Student: The target is a HEAT repeat domain-containing protein from Pseudonocardiaceae.

Target sequence: MTADPAWARLVRAEHDYLVARQEILDADPVATLRAVFASGRDQRTALRLLDGLAAGRPDLVVALLPEVFEAALSLEKDGMLARQLLARLTGPERDQALEPLVAGQIGDPDPERWAELRALATLLEELGRLDLLERLKDAVRDSPSEDLRDIAEDFPEMTDD

Starting minibinder: SAAVAFLRGLIEYIRSYEEEKFVRLLEIVLDSVKRDLEETGAEELDEEDAELTYGNAEIVAKWFSRRQKRKYGIDVPDSVKAKMNYLKENN

This is the structural model for those sequences.
Amino acid sequence: MTADPAWARLVRAEHDYLVARQEILDADPVATLRAVFASGRDQRTALRLLDGLAAGRPDLVVALLPEVFEAALSLEKDGMLARQLLARLTGPERDQALEPLVAGQIGDPDPERWAELRALATLLEELGRLDLLERLKDAVRDSPSEDLRDIAEDFPEMTDD
Amino acid sequence: SAAVAFLRGLIEYIRSYEEEKFVRLLEIVLDSVKRDLEETGAEELDEEDAELTYGNAEIVAKWFSRRQKRKYGIDVPDSVKAKMNYLKENN
């Protein structure tokens, strides 16, 4: 064990990570993370940091919910991380912060963002927000875009006749 | 790369059903994998990245199966489910 230099490097990296994380937390973590998401760089690192803090600091994840939500609309690996992070949060604060973000996506649905809106439908289904899923489906059901109409068709209704 | 081969196989399979919409979604997943491999110079994804990739691919495969049932009255054939499981297990 102590003769394995890779293990020693791992232990050192864990220490350095925890020190840097605490420095971020001691300053202004919301501003720092918001800037990281805005830069378009290191989004995966920001998501992993928030995931590791979700149990102890759910307030940070809720504060960054707009950024996590936008990442969750992707089928790239960052999108899976973002959707998993949102699913780990339960409770009214997540749901309250989520609703205006969803409303913003469905208020004027863009046919060129059909893949993102389809990912949104999946997210809402995974979070159990079938009420919001139904609002999305209603918003696209009569669209001139086949790609948007398909969302309403491909995500079955949970309503009785 | 095993993930690239898996995704190309799944894309080819779904393309044979003329479901180009789901092909386009899987190409987004594939492009993400190619970008990661180019950035790292690696031949394979690490295990966590592979699991995230397969998770996204599974979502698209479920959408495909759901559409086959809704639009054409076709239950997902055993061969589709078996092919997806085989490709996941043999990557």

Tutor: All structures and changes in binding here are predicted by a computational model, not measured.

Student: What does the binder mutation P77E do? Pro77 sits in helix 4, with no lasting hold on the target.

Tutor: It is expected to enhance affinity, and we carry it forward. Glu77 makes no lasting contact either, so the interface doesn't explain the gain. Proline lacks a backbone NH, and replacing it may favor the helix.

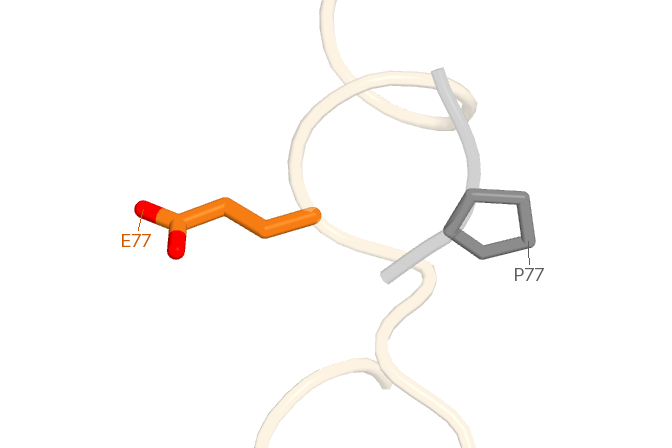
P77E with the old binder overlaid on the new pose, old side chain gray and new orange; target residues, blue in close-ups, are too distant to appear. Dashes in these pictures mark polar contacts in a single prediction; the text follows the consensus of the predictions, so the two can differ.

Student: In binder helix 3, Glu48 forms a salt bridge with the target's Arg48. What about E48R?

Tutor: Predicted affinity stays about level with the best design so far. The new arginine hydrogen-bonds to target Gln84, which may offset the lost bridge.

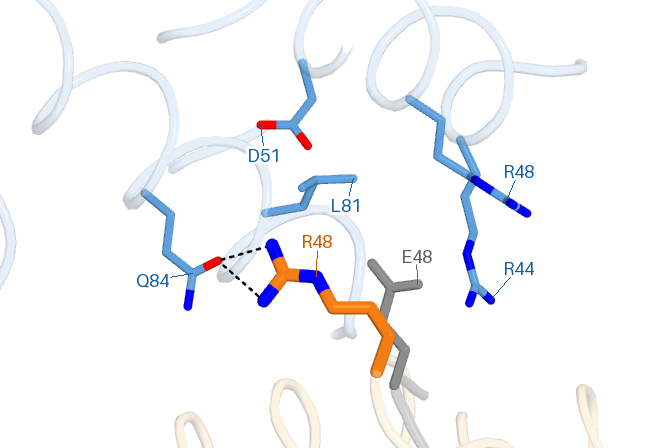
E48R with target Arg44, Arg48, Leu81 and Gln84.

Student: And E48K, replacing that same bridging glutamate with lysine?

Tutor: Again, little change in affinity is expected. The lysine finds no regular partner, which suggests the original bridge contributes little. We keep Glu48.

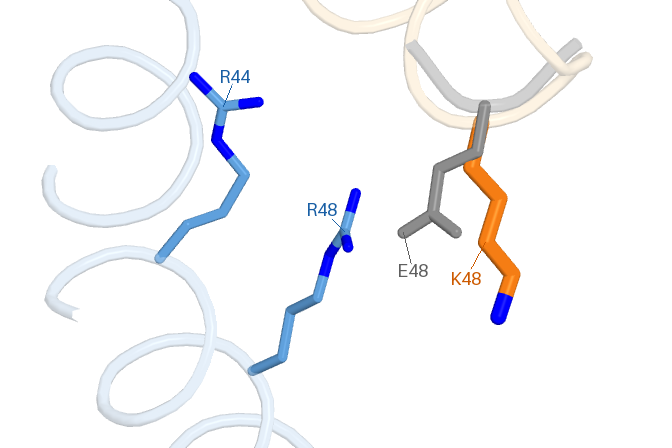
E48K with target Arg44 and Arg48.

Student: Lys21, in binder helix 2, lies against target Trp114 and Asp147 and forms salt bridges with Asp147 and Asp150. How does K21N fare?

Tutor: It is expected to leave affinity about the same. Asn21 loses both bridges but still rests on Trp114, so a positive charge seems optional here. Lys21 stays.

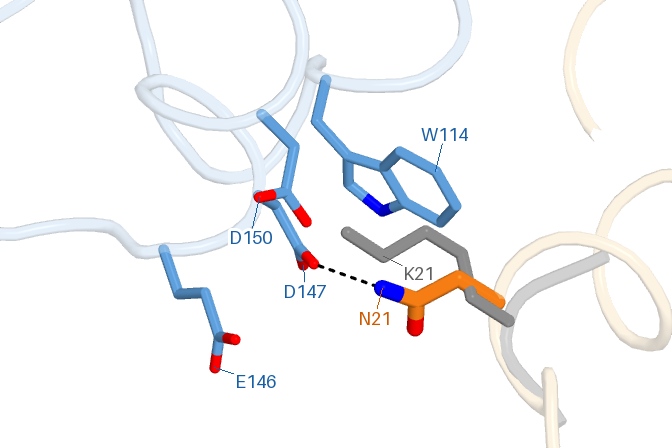
K21N with target Trp114, Asp147 and Asp150.

Student: Gly55, in binder helix 3, only grazes target Met80. What comes of G55Q?

Tutor: No real shift in affinity is predicted, so it isn't kept. Gln55 packs against Met80 and hydrogen-bonds to target Gln84, while binder Asp49 loses a salt bridge to target Lys77. The gains and losses may cancel.

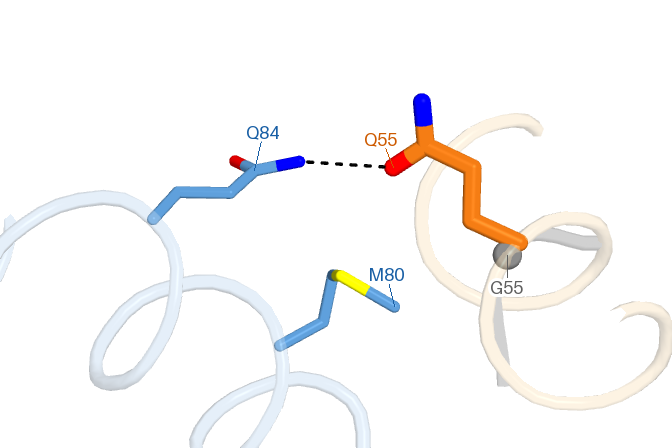
G55Q with target Met80 and Gln84.

Student: Asp36, in binder helix 2, both packs and pairs its charge with target Lys77. What about D36L?

Tutor: Expected affinity is essentially unchanged. Leucine gives up the salt bridge but still lies along Lys77, whose hydrocarbon stem can plausibly accommodate a nonpolar neighbor. Asp36 remains.

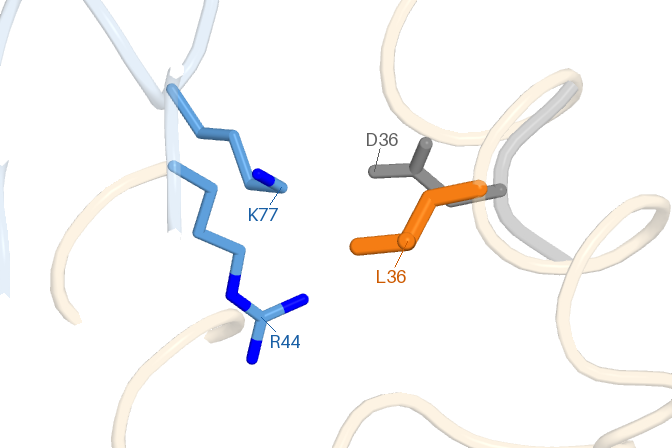
D36L with target Arg44 and Lys77.

Student: Arg67, in binder helix 3, bridges to target Asp150 and Asp154 but sits near the like charge of target Arg118. What does R67K do?

Tutor: The mutant is predicted to bind about as well, and we leave it aside. Lys67 only brushes the aspartates and is no longer close to Arg118. Perhaps it sheds attraction and repulsion in similar measure.

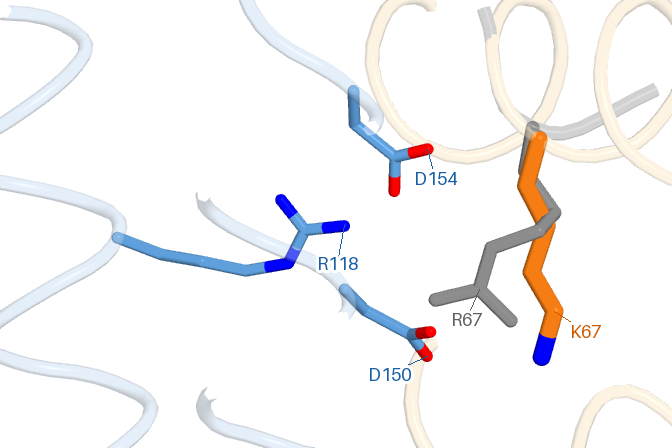
R67K with target Arg118, Asp150 and Asp154.

Student: Asn56, in binder helix 3, hydrogen-bonds to target Arg83 and the backbone of Leu75 and Glu76, and touches Leu75 and Met80. How about N56G?

Tutor: This is expected to enhance affinity, making it the best design so far. Gly56 hardly reaches Leu75 and Met80, but binder Ile59 now packs against Leu75, binder Ile28 meets Glu76, and binder Lys71 bridges to target Glu146, though some other contacts go. Removing the side chain may let the helices settle better around the target's Leu75 loop.

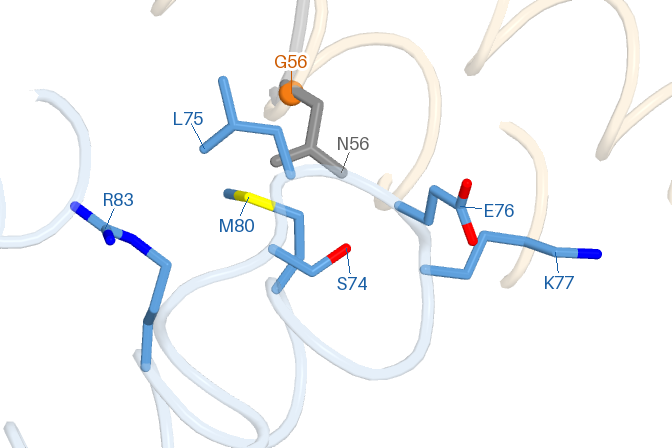
N56G with target Leu75, Glu76, Met80 and Arg83.

Student: Binder Ile59 contacts target Leu75, Met80 and Thr122, while Lys69, also in helix 3, has no regular partner. What happens with I59L/K69Q?

Tutor: The pair is expected to have little effect on affinity and isn't adopted. Leu59 keeps Leu75 and Thr122 but loses Met80, and Gln69 stays out of contact. Binder Leu25, Val29 and Val60 join in around Leu75, so this nonpolar patch can apparently be covered in several ways.

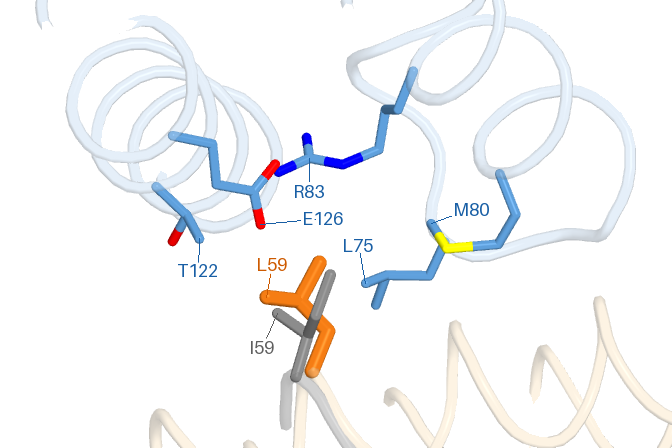
I59L with target Leu75, Met80 and Thr122.

Student: And K21R/E77R? Binder Lys21 now rests on target Trp114 and bridges to Asp147 and Asp150, near Arg118. Binder Glu77 has no lasting contact.

Tutor: Computed affinity hardly moves, so neither is kept. Arg21 retains Trp114 and both bridges, doing much the same job as lysine. Arg77 merely skims target Asp161.

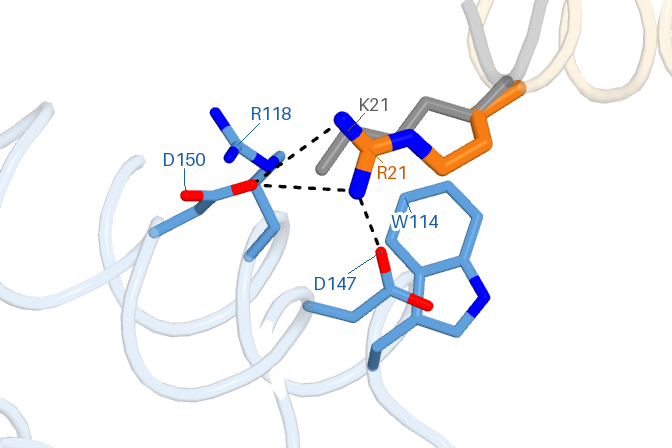
K21R with target Trp114, Arg118, Asp147 and Asp150.

Student: What if K21Y puts a ring in place of that lysine, between target Trp114 and the aspartates?

Tutor: That is expected to reduce affinity, so Lys21 stays. Tyr21 packs against Trp114, Arg118, Asp147 and Asp150, and hydrogen-bonds to Arg118 and the Asp147 backbone. However, the salt bridges go, binder Phe22 leaves Arg118, and binder Ile59 leaves Leu75. Since asparagine was tolerated, lost charge alone is an unlikely cause. The bulky ring may disturb the surrounding fit.

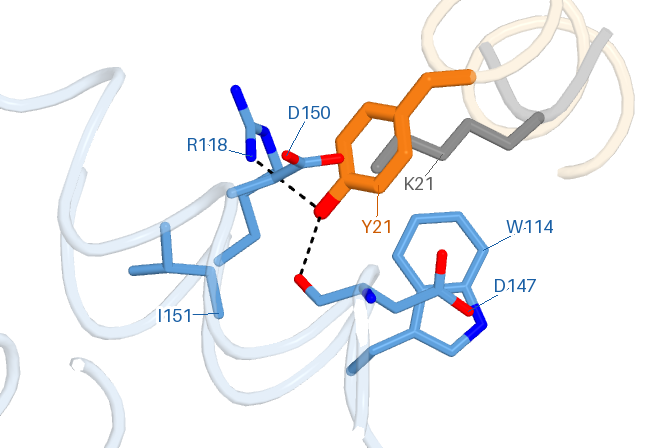
K21Y with target Trp114, Arg118, Asp147 and Asp150.

Student: Binder Asp36 bridges to target Arg44 and Lys77. Binder Asp49, in helix 3, bridges to target Arg44 and Arg48 and touches Lys77. What about D36N/D49R?

Tutor: Together they are expected to reduce affinity, and both are dropped. Asn36 holds no steady contact, and Arg49 brings positive charge close to Arg44. This basic patch probably disfavors losing both acids while gaining a base. The tolerance of D36L points toward position 49, but no mutant isolates it.

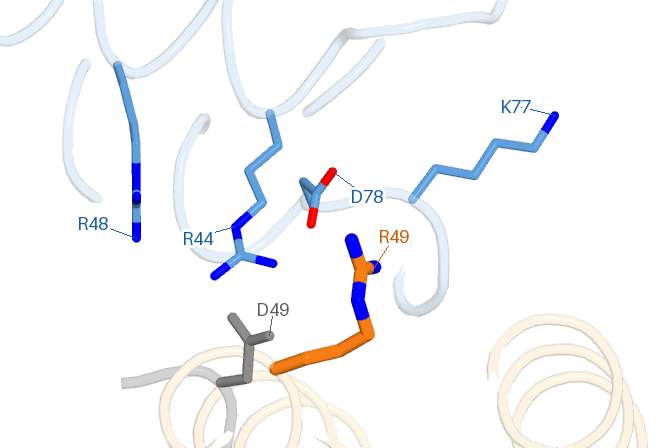
D49R with target Arg44, Arg48 and Lys77.

Student: Binder Glu77 still has no regular partner on the target. Does E77S matter?

Tutor: It is predicted to be neutral for affinity, and Glu77 stays. Serine makes no lasting contact either. That fits the idea that the earlier gain came from removing proline, more than from adding a charge.

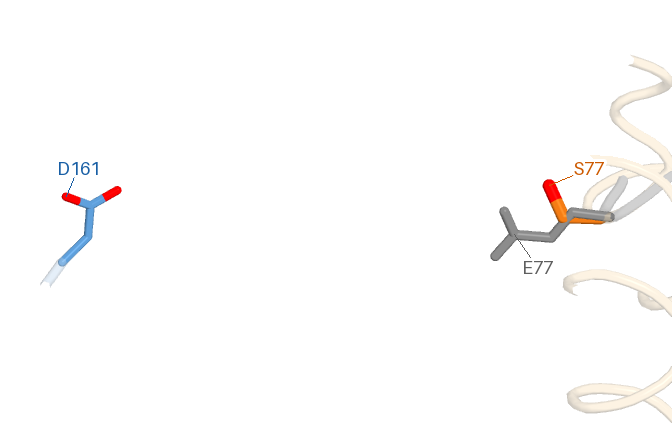
E77S with target Asp161.

Student: What about E48Y/E77L, replacing the binder's bridge to target Arg48 along with that unpartnered glutamate?

Tutor: Affinity is expected to hold roughly steady, so neither is adopted. Tyr48 only brushes target Arg48, Leu81 and Gln84, and Leu77 stays clear. Elsewhere, binder Arg70 gains salt bridges to target Asp150, Glu153 and Asp154. Both mutated positions seem permissive.

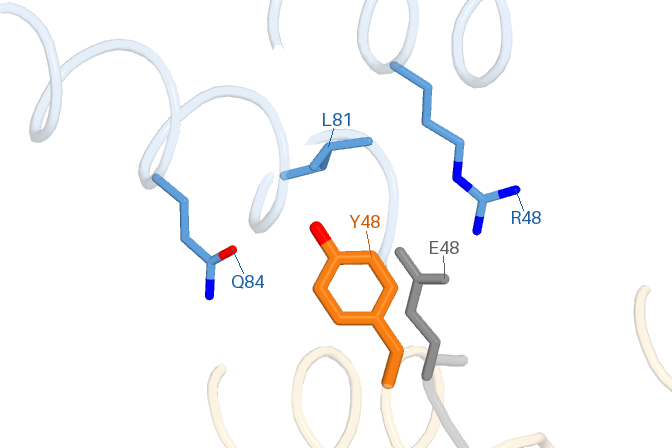
E48Y with target Arg48, Leu81 and Gln84.

Student: In binder helix 3, Trp63 contacts target Leu75, Arg118 and Ala119 and hydrogen-bonds to Thr122. Arg67 bridges to Asp150 and Asp154, close to Arg118. How does W63Q/R67H do?

Tutor: The combination is expected to enhance affinity and becomes the best design so far. Gln63 packs against Thr122 and Phe155. His67 lies against both aspartates and hydrogen-bonds to Asp154. Neither His67 nor binder Lys21 now sits with a like charge close to Arg118. Smaller polar residues may ease crowding and repulsion here, though we can't credit either mutation alone.

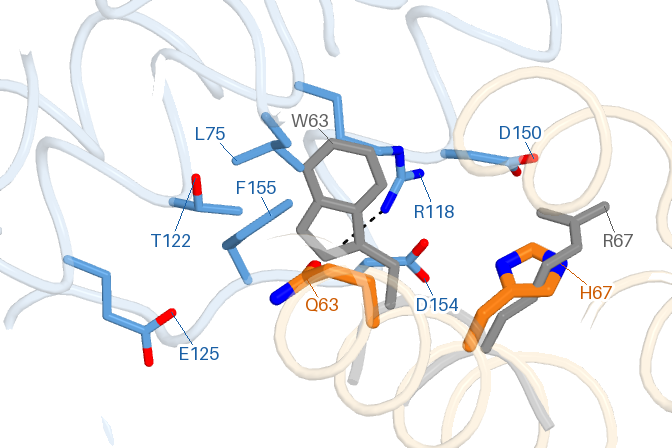
W63Q/R67H with target Arg118, Thr122, Asp150, Asp154 and Phe155.

Student: Ser32, in binder helix 2, hydrogen-bonds to target Glu76 and Lys77. Arg70, in helix 3, touches target Asp154 and bridges to Asp160. What about S32K/R70W?

Tutor: Expected affinity is much as before, so we keep neither. Lys32 trades the hydrogen bonds for a salt bridge to target Asp78, but sits near positive Lys77. Trp70 rests on target Glu153 and loses the Asp160 bridge. These exchanges may balance out.

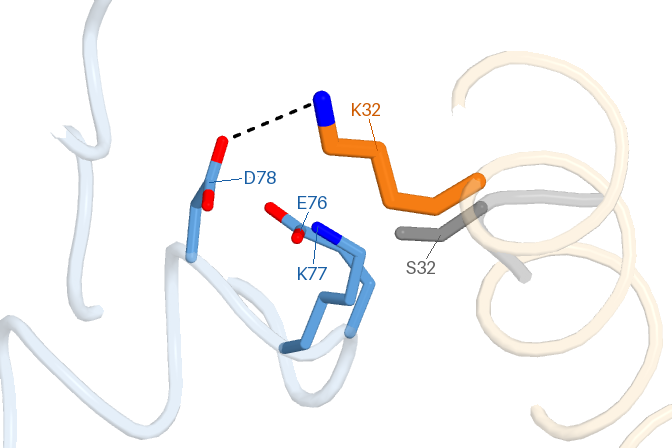
S32K with target Glu76, Lys77 and Asp78.

Student: Binder Gly56 makes only glancing contact with target Leu75 and Met80. What does G56M do?

Tutor: It is expected to reduce affinity, so glycine stays. Met56 packs against Leu75, Glu76 and Met80, but binder Ile59 loses Leu75 and binder Ser32 loses its hydrogen bond to Glu76. With both asparagine and methionine trailing glycine, a side chain here probably gets in the way of its neighbors.

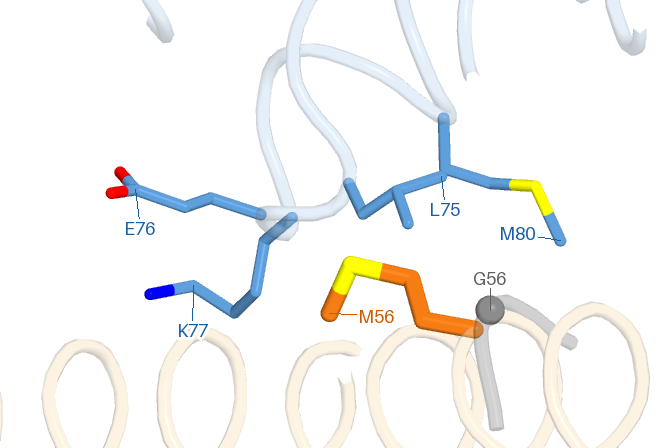
G56M with target Leu75, Glu76 and Met80.

Student: Which design comes out best overall?

Tutor: The one carrying N56G/W63Q/R67H/P77E. It is expected to enhance affinity greatly over the start, and its modelled interface is confident.

Final sequence: SAAVAFLRGLIEYIRSYEEEKFVRLLEIVLDSVKRDLEETGAEELDEEDAELTYGGAEIVAKQFSRHQKRKYGIDVEDSVKAKMNYLKENN

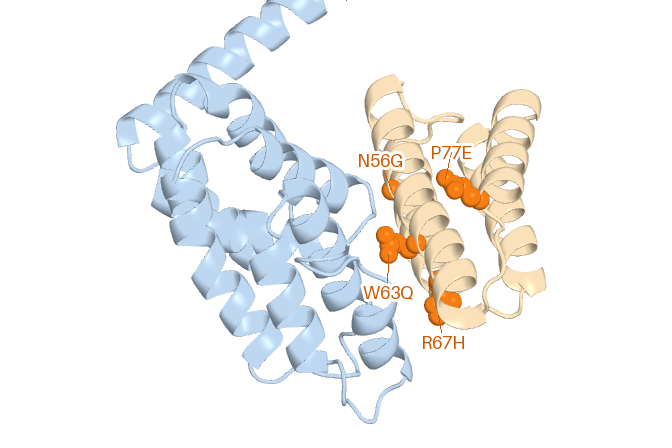
The final complex, with the target pale blue, the binder pale orange and side chains that differ from the start as orange spheres.

Student: So what does this target want from a binder?

Tutor: The predictions favor an interface carried by binder helices 2 and 3. Nonpolar Leu52 and Ile59 cover the target surface around Leu75, Met80, Leu81 and Thr122, while Leu25 meets Trp114 and Ala115, although Leu25 and Leu52 were never varied. Between 52 and 59, glycine is favored at 56, apparently to leave room for the Leu75 loop.

Acids at binder 36 and 49 suit the target's basic Arg44, Arg48 and Lys77, though 36 tolerates leucine. Toward target Asp147 and Asp150, binder 21 accepts lysine, arginine or asparagine. Gln63 and His67 are favored as a pair, facing target Thr122, Phe155, Asp150 and Asp154, with binder Arg66, Arg70 and Lys71 reaching nearby acids. Binder positions 48 and 77 allow varied side chains.

The predictions argue against proline at binder 77, asparagine or methionine at 56, tyrosine at 21, and removing both acids at 36 and 49 while adding a positive charge. They favor a residue that lets its neighbors fit over one that simply makes more contacts of its own.